# Antibody replacements against a Bacillota phosphopantetheine-binding protein

The target, a phosphopantetheine-binding protein from Bacillota: MNDREEIKNKLNILLDELGLSEETDEGKKVNFEELDSIQIISAIVEIEECFDIEIPDEYLVAEFFENINHIVDVILELMRK

The starting Fv, numbered sequentially along each chain (H: marks heavy, L: light, and target residues have no prefix): VH: EVQLVESGGGLVQPGGSLRLSCAASGFTSDKAIIVWVRQAPGKGLEWVAFIILANGRKYYADTMKGRFTISRDNSKNTLYLQMNSLRAEDTAVYYCTRTELYDEGLDVWGQGTLVTVSS VL: DIQMTQSPSSLSASVGDRVTITCSASSSINFIYWYQQKPGKSPKPWIYRTSNLHSGVPSRFSGSGSGTDFTLTISSLQPEDFATYYCQHFDIQHTTFGQGTKVEIK

Co-folded model of the target and the binder:
């Protein structure tokens, strides 16, 4: 529980620092439509560095970036090695 | 100023192998993507492969997959493109080029190295 | 994977003409890049993120577009603009160039 909240907080800070998220009525989301793929690759690199993980290529689709809670779940799963 | 220099091109028979080098002079950021791009004589640009330096991820064009391999020598700041099972249609000038993760496109290009696959 | 189709493949125009080159993607994309290549030379970065001119690119060049349709425009063609122009899309796991548009000065 604390690990999930810590991951979510770190992720939100990271995405804010990269300029990749915005507030909505449903919470934070990545503004995927406004980003090019190099910015998305930058976010992937920063997430992997921040959490010391390697995200498998099959997760690297648009759906992955649409919901911060999904990203947190994947990070948590990958850190569990 | 960062510069990229390709080397290792030459004449090779079909079915042969060749290893190209891409050496960076000056500072090379771990936040870069290095792309191999080729251009057959009189033809357009075609991507071959790229590597994301920060995490080592490598991607290949479908037509090169299984035949070409990127590798890196971190101690020499050099990338290699190992090309196996070469065919006549692989004849081209091979460029290495760079984009930073700051979204300015392929902003540094080498001069290219010519690979000729011919009997 | 996304295909990039440039039109026209080549064109001839006079100095001072307005020239437009198009790049069409097989599905919607957010941004493209443009490169200029002169014969015997390596490509040069020209326009990034659809509409931003690279350093040293003359202001007569502009880029625009969204979705599947993008353009490079030269407002008043100059003799030094003779070159081939390539569009490019960079994807997460792939990249694709258009086939190029050769611009010749009459």
């Amino acid at each position: 529980m604390n690990d999930r909240e810590e991951i979510k907080n770190k992720l939100n800070i990271l995405l804010d620092e990269l300029g990749l998220s915005e507030e909505t009525d449903e919470g934070k989301k990545v503004n995927f439509e406004e980003l090019d793929s190099i910015q998305i690759i930058s976010a992937i690199v920063e997430i992997e560095e921040c959490f010391d993980i390697e995200i498998p290529d099959e997760y690297l689709v648009a759906e992955f970036f649409e919901n911060i809670n999904h990203i947190v779940d994947v990070i948590l799963e990958l850190m569990r090695k | 100023e960062v510069q990229l220099v390709e080397s290792g091109g030459g004449l090779v028979q079909p079915g042969g192998s060749l290893r190209l080098s891409c050496a960076a002079s000056g500072f090379t950021s771990d936040k870069a993507i290095i792309v191999w791009v080729r251009q057959a004589p009189g033809k357009g640009l075609e991507w071959v492969a790229f590597i994301i330096l920060a995490n080592g991820r490598k991607y290949y064009a479908d037509t090169m997959k299984g035949r070409f391999t990127i590798s890196r020598d971190n101690s020499k700041n050099t990338l290699y493109l190992q090309m196996n099972s070469l065919r006549a249609e692989d004849t081209a000038v091979y460029y290495c080029t760079r984009t930073e993760l700051y979204d300015e496109g392929l902003d540094v290009w080498g001069q290219g190295t010519l690979v000729t696959v011919s009997s | 994977d996304i295909q990039m189709t440039q039109s026209p493949s080549s064109l001839s125009a006079s100095v001072g003409d307005r020239v437009t080159i198009t790049c069409s993607a097989s599905s919607s994309i957010n941004f493209i890049y443009w490169y200029q290549q002169k014969p015997g030379k390596s490509p040069k970065p020209w326009i990034y993120r659809t509409s931003n001119l690279h350093s040293g690119v003359p202001s007569r060049f502009s880029g625009s577009g969204s979705g599947t349709d993008f353009t490079l425009t030269i407002s008043s063609l100059q003799p030094e603009d003779f070159a081939t122009y390539y569009c490019q899309h960079f994807d997460i796991q792939h990249t694709t160039f258009g086939q190029g548009t050769k611009v010749e000065i009459k």

All structures and effects described here came from a model, and none was checked by experiment.

## CDR-H2 and CDR-L3 around S37 and I41

The first mutant, H:I52V in CDR-H2, left predicted affinity about the same. Valine lay against I41 as isoleucine had, suggesting that a smaller hydrophobe sufficed, although a few contacts elsewhere slipped. The starting design remained the incumbent.

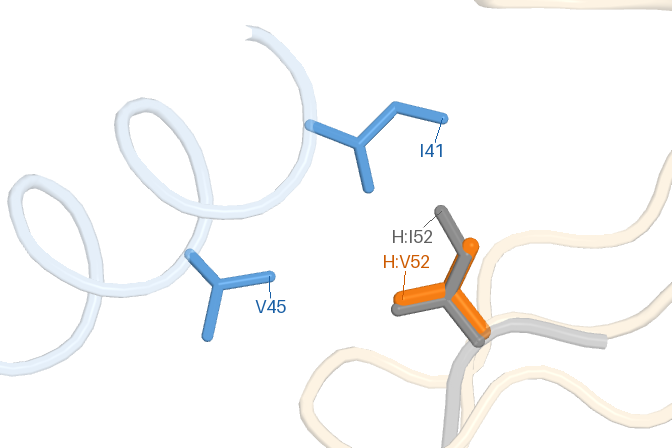
H:I52V near I41 and V45, with the old side chain gray, the new one orange and target residues blue. In every panel, a dashed line is a polar contact in that particular model; the description keeps to bonds found in a majority of the models.

Computed binding also held level with L:H89L in CDR-L3. Histidine had only grazed S37, and leucine made no lasting contact. L:D91 gained a hydrogen bond to S37, while the H:L101 backbone lost its bond to S42. The replacement was not kept.

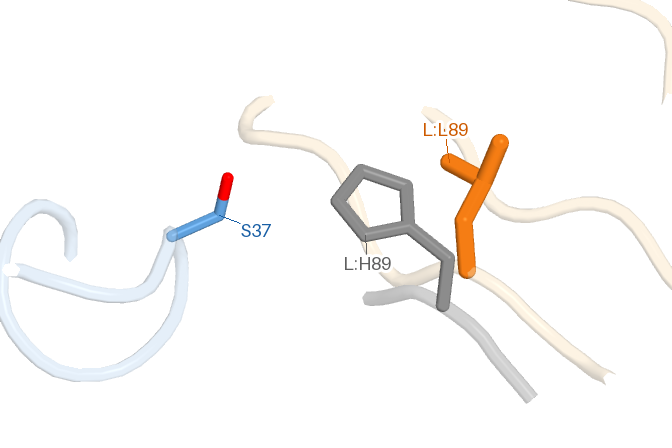
L:H89L beside S37.

H:I52R made the antibody far less likely to bind, by the model, and was discarded. No reliable pose emerged. A long, charged side chain probably could not fit against I41, where both isoleucine and valine had rested.

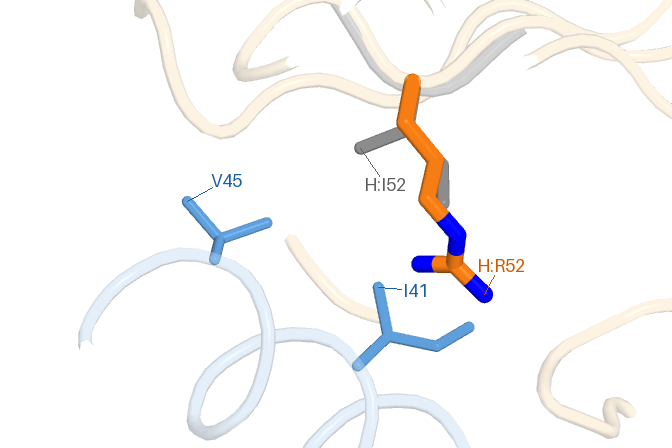
H:I52R laid onto the earlier pose, with I41 and V45.

With L:I92T in CDR-L3, the modelled interaction got stronger. Isoleucine had touched only I40, whereas threonine nestled among S37, I40, I41 and L60 and hydrogen-bonded to the L60 backbone. Its small size and hydroxyl seemed to suit a hydrophobic patch edged by exposed backbone. Despite some contacts lost elsewhere, this mutant became the incumbent.

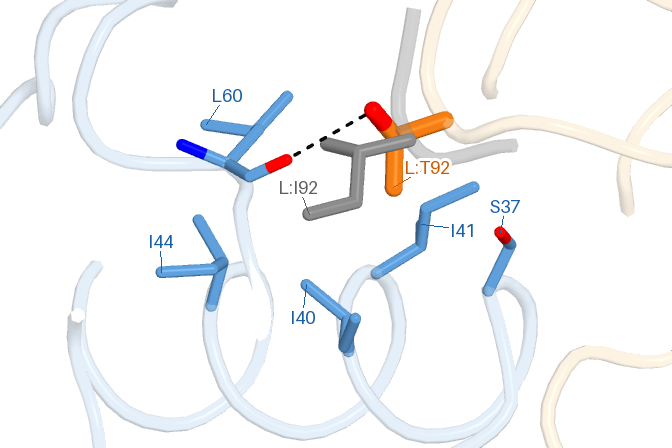
L:I92T among S37, I40, I41, I44 and L60.

Predicted affinity decreased with L:T92V. Valine has nearly threonine's shape but a methyl in place of the hydroxyl. It kept I40 and I41 while losing S37 and L60, backbone hydrogen bond included, which suggested that the hydroxyl mattered. Threonine stayed.

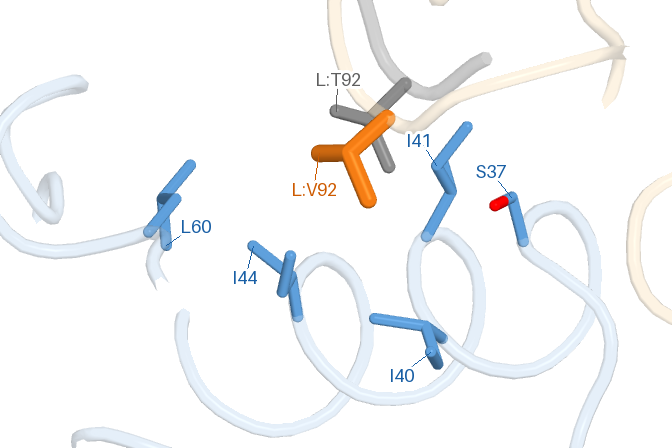
L:T92V with S37, I40, I41, I44 and L60.

L:T92Q sent computed binding down and was set aside. Glutamine preserved threonine's contacts and added a side-chain hydrogen bond to S37, so the contacts did not explain the decline. Perhaps the longer, more flexible side chain cost more to hold in place.

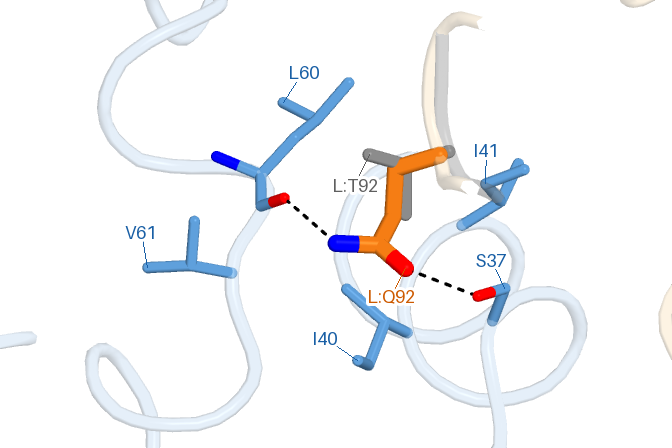
L:T92Q with S37, I40, I41, L60 and V61.

## The acidic residues of the interface

Pairing H:Y59E in CDR-H2 with L:Y33F in CDR-L1 made the modelled interaction much weaker. The mutant could not be placed reliably and was dropped. H:Y59 had leaned on D57 and hydrogen-bonded to it, so glutamate there would presumably repel. L:Y33 had only brushed D36 and I38 in the incumbent, but its share of the loss could not be separated.

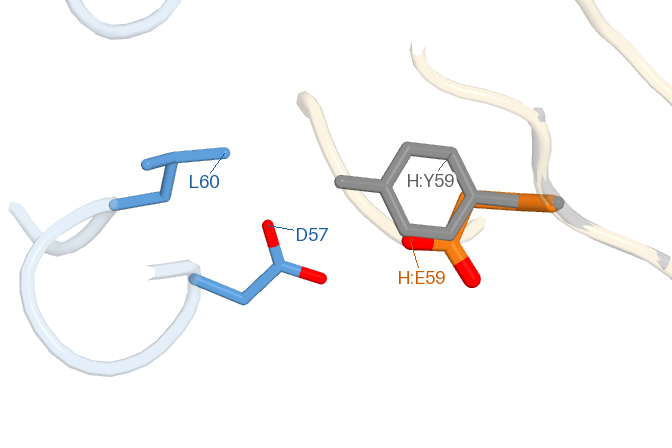
H:Y59E laid onto the earlier pose, with D57 and L60.

Predicted affinity decreased sharply when H:K31Y in CDR-H1 accompanied H:R57M in CDR-H2, and no dependable pose was found. H:K31 had formed salt bridges with E46 and E49. H:R57 had bridged E48 and D57, hydrogen-bonded to the I55 backbone and touched L60. Stripping these positive charges from an acidic surface was the likely cause, though neither replacement was tried alone. Both original residues stayed.

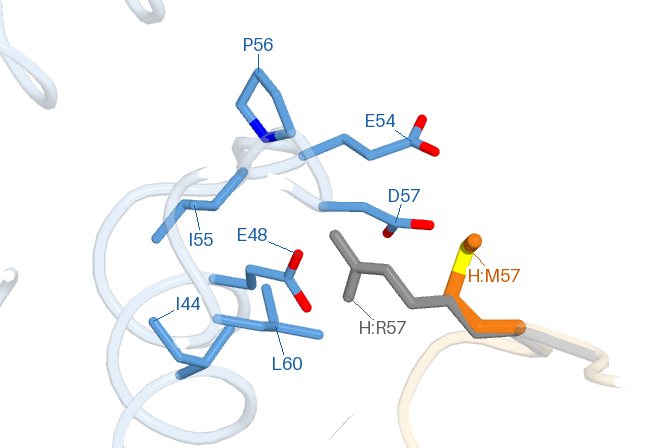
H:R57M laid onto the earlier pose, with I44, E48, E54, I55, P56, D57 and L60.

The CDR-L3 mutant L:Q93E was less likely to bind, by the model, and was not retained. Glutamine had rested against D57 and hydrogen-bonded to its backbone. Glutamate lost those contacts and put a negative charge beside the aspartate, probably trading attraction for repulsion.

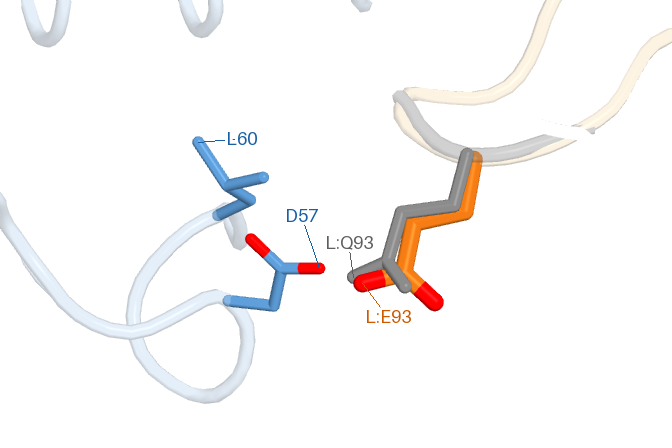
L:Q93E near D57 and L60.

Computed binding went down with H:Y102R in CDR-H3 plus L:Q93L, leaving the incumbent in place. Arginine merely skimmed I38, as tyrosine had. Leucine touched D57 and L60 but could not make glutamine's hydrogen bond, and H:R57 lost contact with L60. The missing bond may have contributed, but the paired replacements left that uncertain.

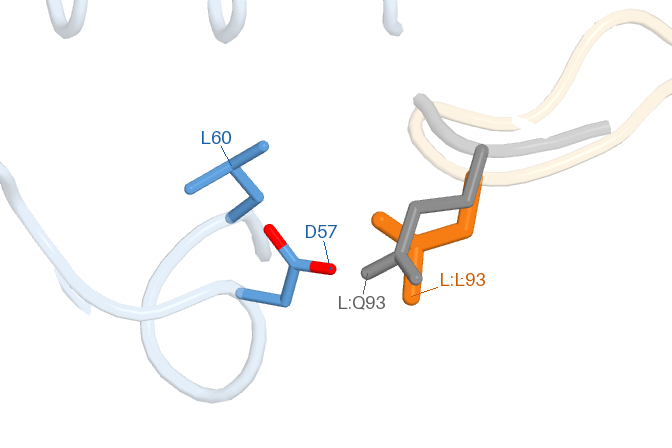
L:Q93L near D57 and L60.

Combining H:Y102R with H:D107Y, both in CDR-H3, greatly increased predicted affinity. This time arginine formed a salt bridge with E46, in place of tyrosine's glancing contact with I38. Nearby, H:K31 gained contact with V45. Neither residue at H:107 engaged the target steadily, though removing the aspartate may have reshaped the loop or eased repulsion from this acidic protein. Neither replacement could be credited alone, and both passed into the new incumbent.

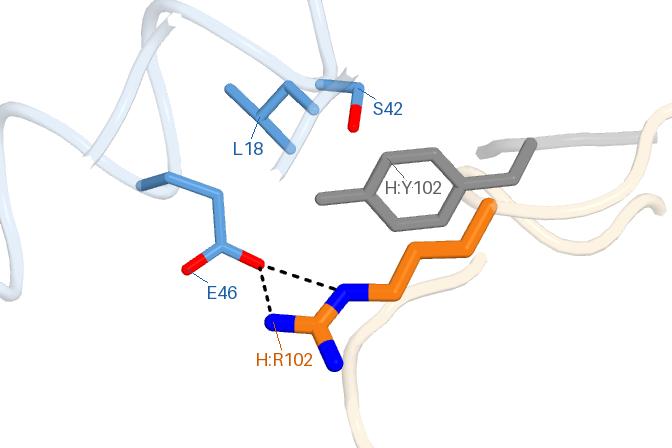
H:Y102R with L18, S42 and E46.

## The light-chain loops and the heavy-chain contacts along the helix

The reversion L:T92I weakened the modelled interaction and was rejected. Isoleucine again touched only I40, giving up S37, I41, L60 and the hydrogen bonds made at this position, while H:R57 also lost L60. The preference for threonine therefore survived the changes in CDR-H3.

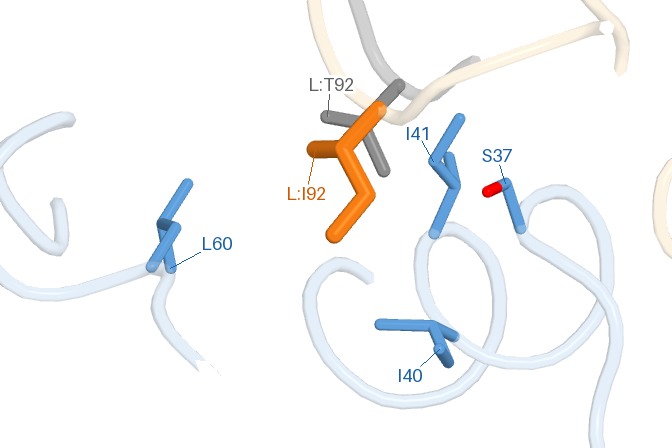
L:T92I with S37, I40, I41 and L60.

A mutant carrying H:R57V and the CDR-H3 replacement H:L101K was far less likely to bind, by the model. It had no trustworthy pose and went no further. Valine could not reproduce arginine's salt bridges to E48 and D57, and lysine brought charge to where leucine had covered I41, S42 and V45. Either change could have been responsible.

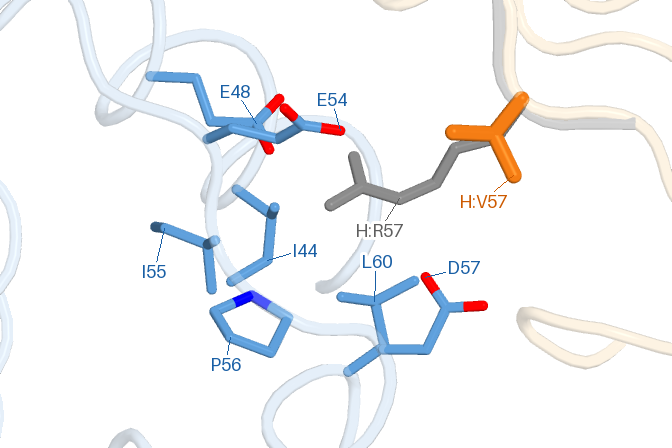
H:R57V laid onto the earlier pose, with I44, E48, E54, I55, P56, D57 and L60.

Under L:T92R, predicted affinity decreased. Arginine kept I40, I41 and the hydrogen bond to the L60 backbone and reached F65, but it lost S37 and the snug fit against L60. As with glutamine, that hydrogen bond was not enough, suggesting that the site needed a compact residue as well as a polar one. Threonine was kept.

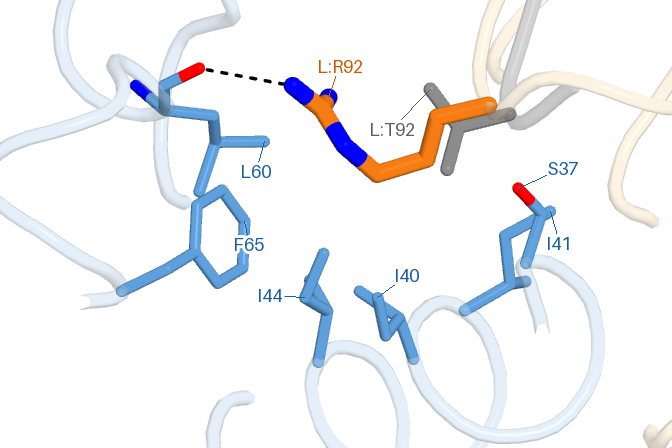
L:T92R with S37, I40, I41, I44, L60 and F65.

L:N30V in CDR-L1 made little difference to computed binding and was not adopted. Asparagine's hydrogen bonds to the E33 and L35 backbone gave way to valine resting against E34, and L:F31 lost L35. This edge of the interface apparently tolerated either arrangement.

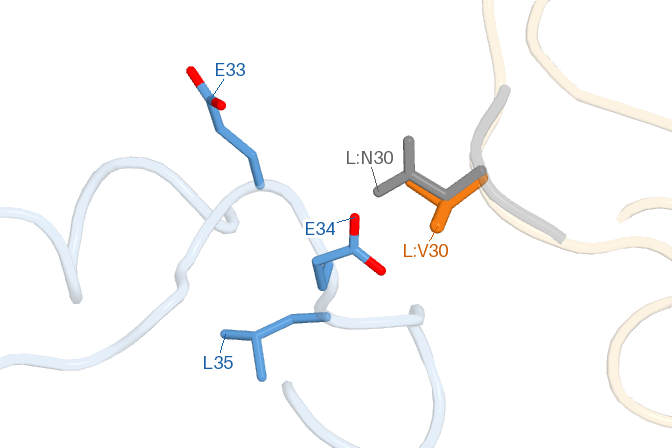
L:N30V beside E33, E34 and L35.

## What the target asks of a binder

The best design carried L:I92T, H:Y102R and H:D107Y, with a confidently modelled interface and predicted binding far above that of the start: VH: EVQLVESGGGLVQPGGSLRLSCAASGFTSDKAIIVWVRQAPGKGLEWVAFIILANGRKYYADTMKGRFTISRDNSKNTLYLQMNSLRAEDTAVYYCTRTELRDEGLYVWGQGTLVTVSS VL: DIQMTQSPSSLSASVGDRVTITCSASSSINFIYWYQQKPGKSPKPWIYRTSNLHSGVPSRFSGSGSGTDFTLTISSLQPEDFATYYCQHFDTQHTTFGQGTKVEIK

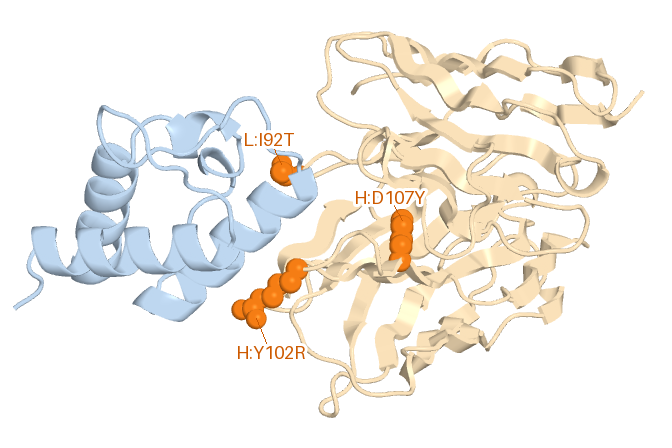
The final complex, with the target pale blue, the binder pale orange and side chains that differ from the start as orange spheres.

The predictions favored a hydrophobic center surrounded by positive charges and hydrogen-bonding groups. H:I33, H:I52, H:A54 and H:L101 covered I41 and V45, with valine also acceptable at H:52, while L:F90 lay against I38. The clearest single-site preference was at L:92, where small, polar threonine outperformed isoleucine, valine, glutamine and arginine.

Around that center, the favored design set H:K31 against E46 and E49, H:R102 against E46, H:R57 against E48 and D57, and L:R49 against D36. H:Y59 hydrogen-bonded to D57, and neutral, polar glutamine was preferred to glutamate at L:93. Several of these assignments rested on contacts or paired replacements only, as did the value of H:Y107.

The predictions argued against negative charge beside D57, arginine at H:52, and long or purely hydrophobic side chains at L:92. Both mutants that removed H:R57 fared very poorly in the model, each with a second replacement, so keeping that arginine was the safer choice.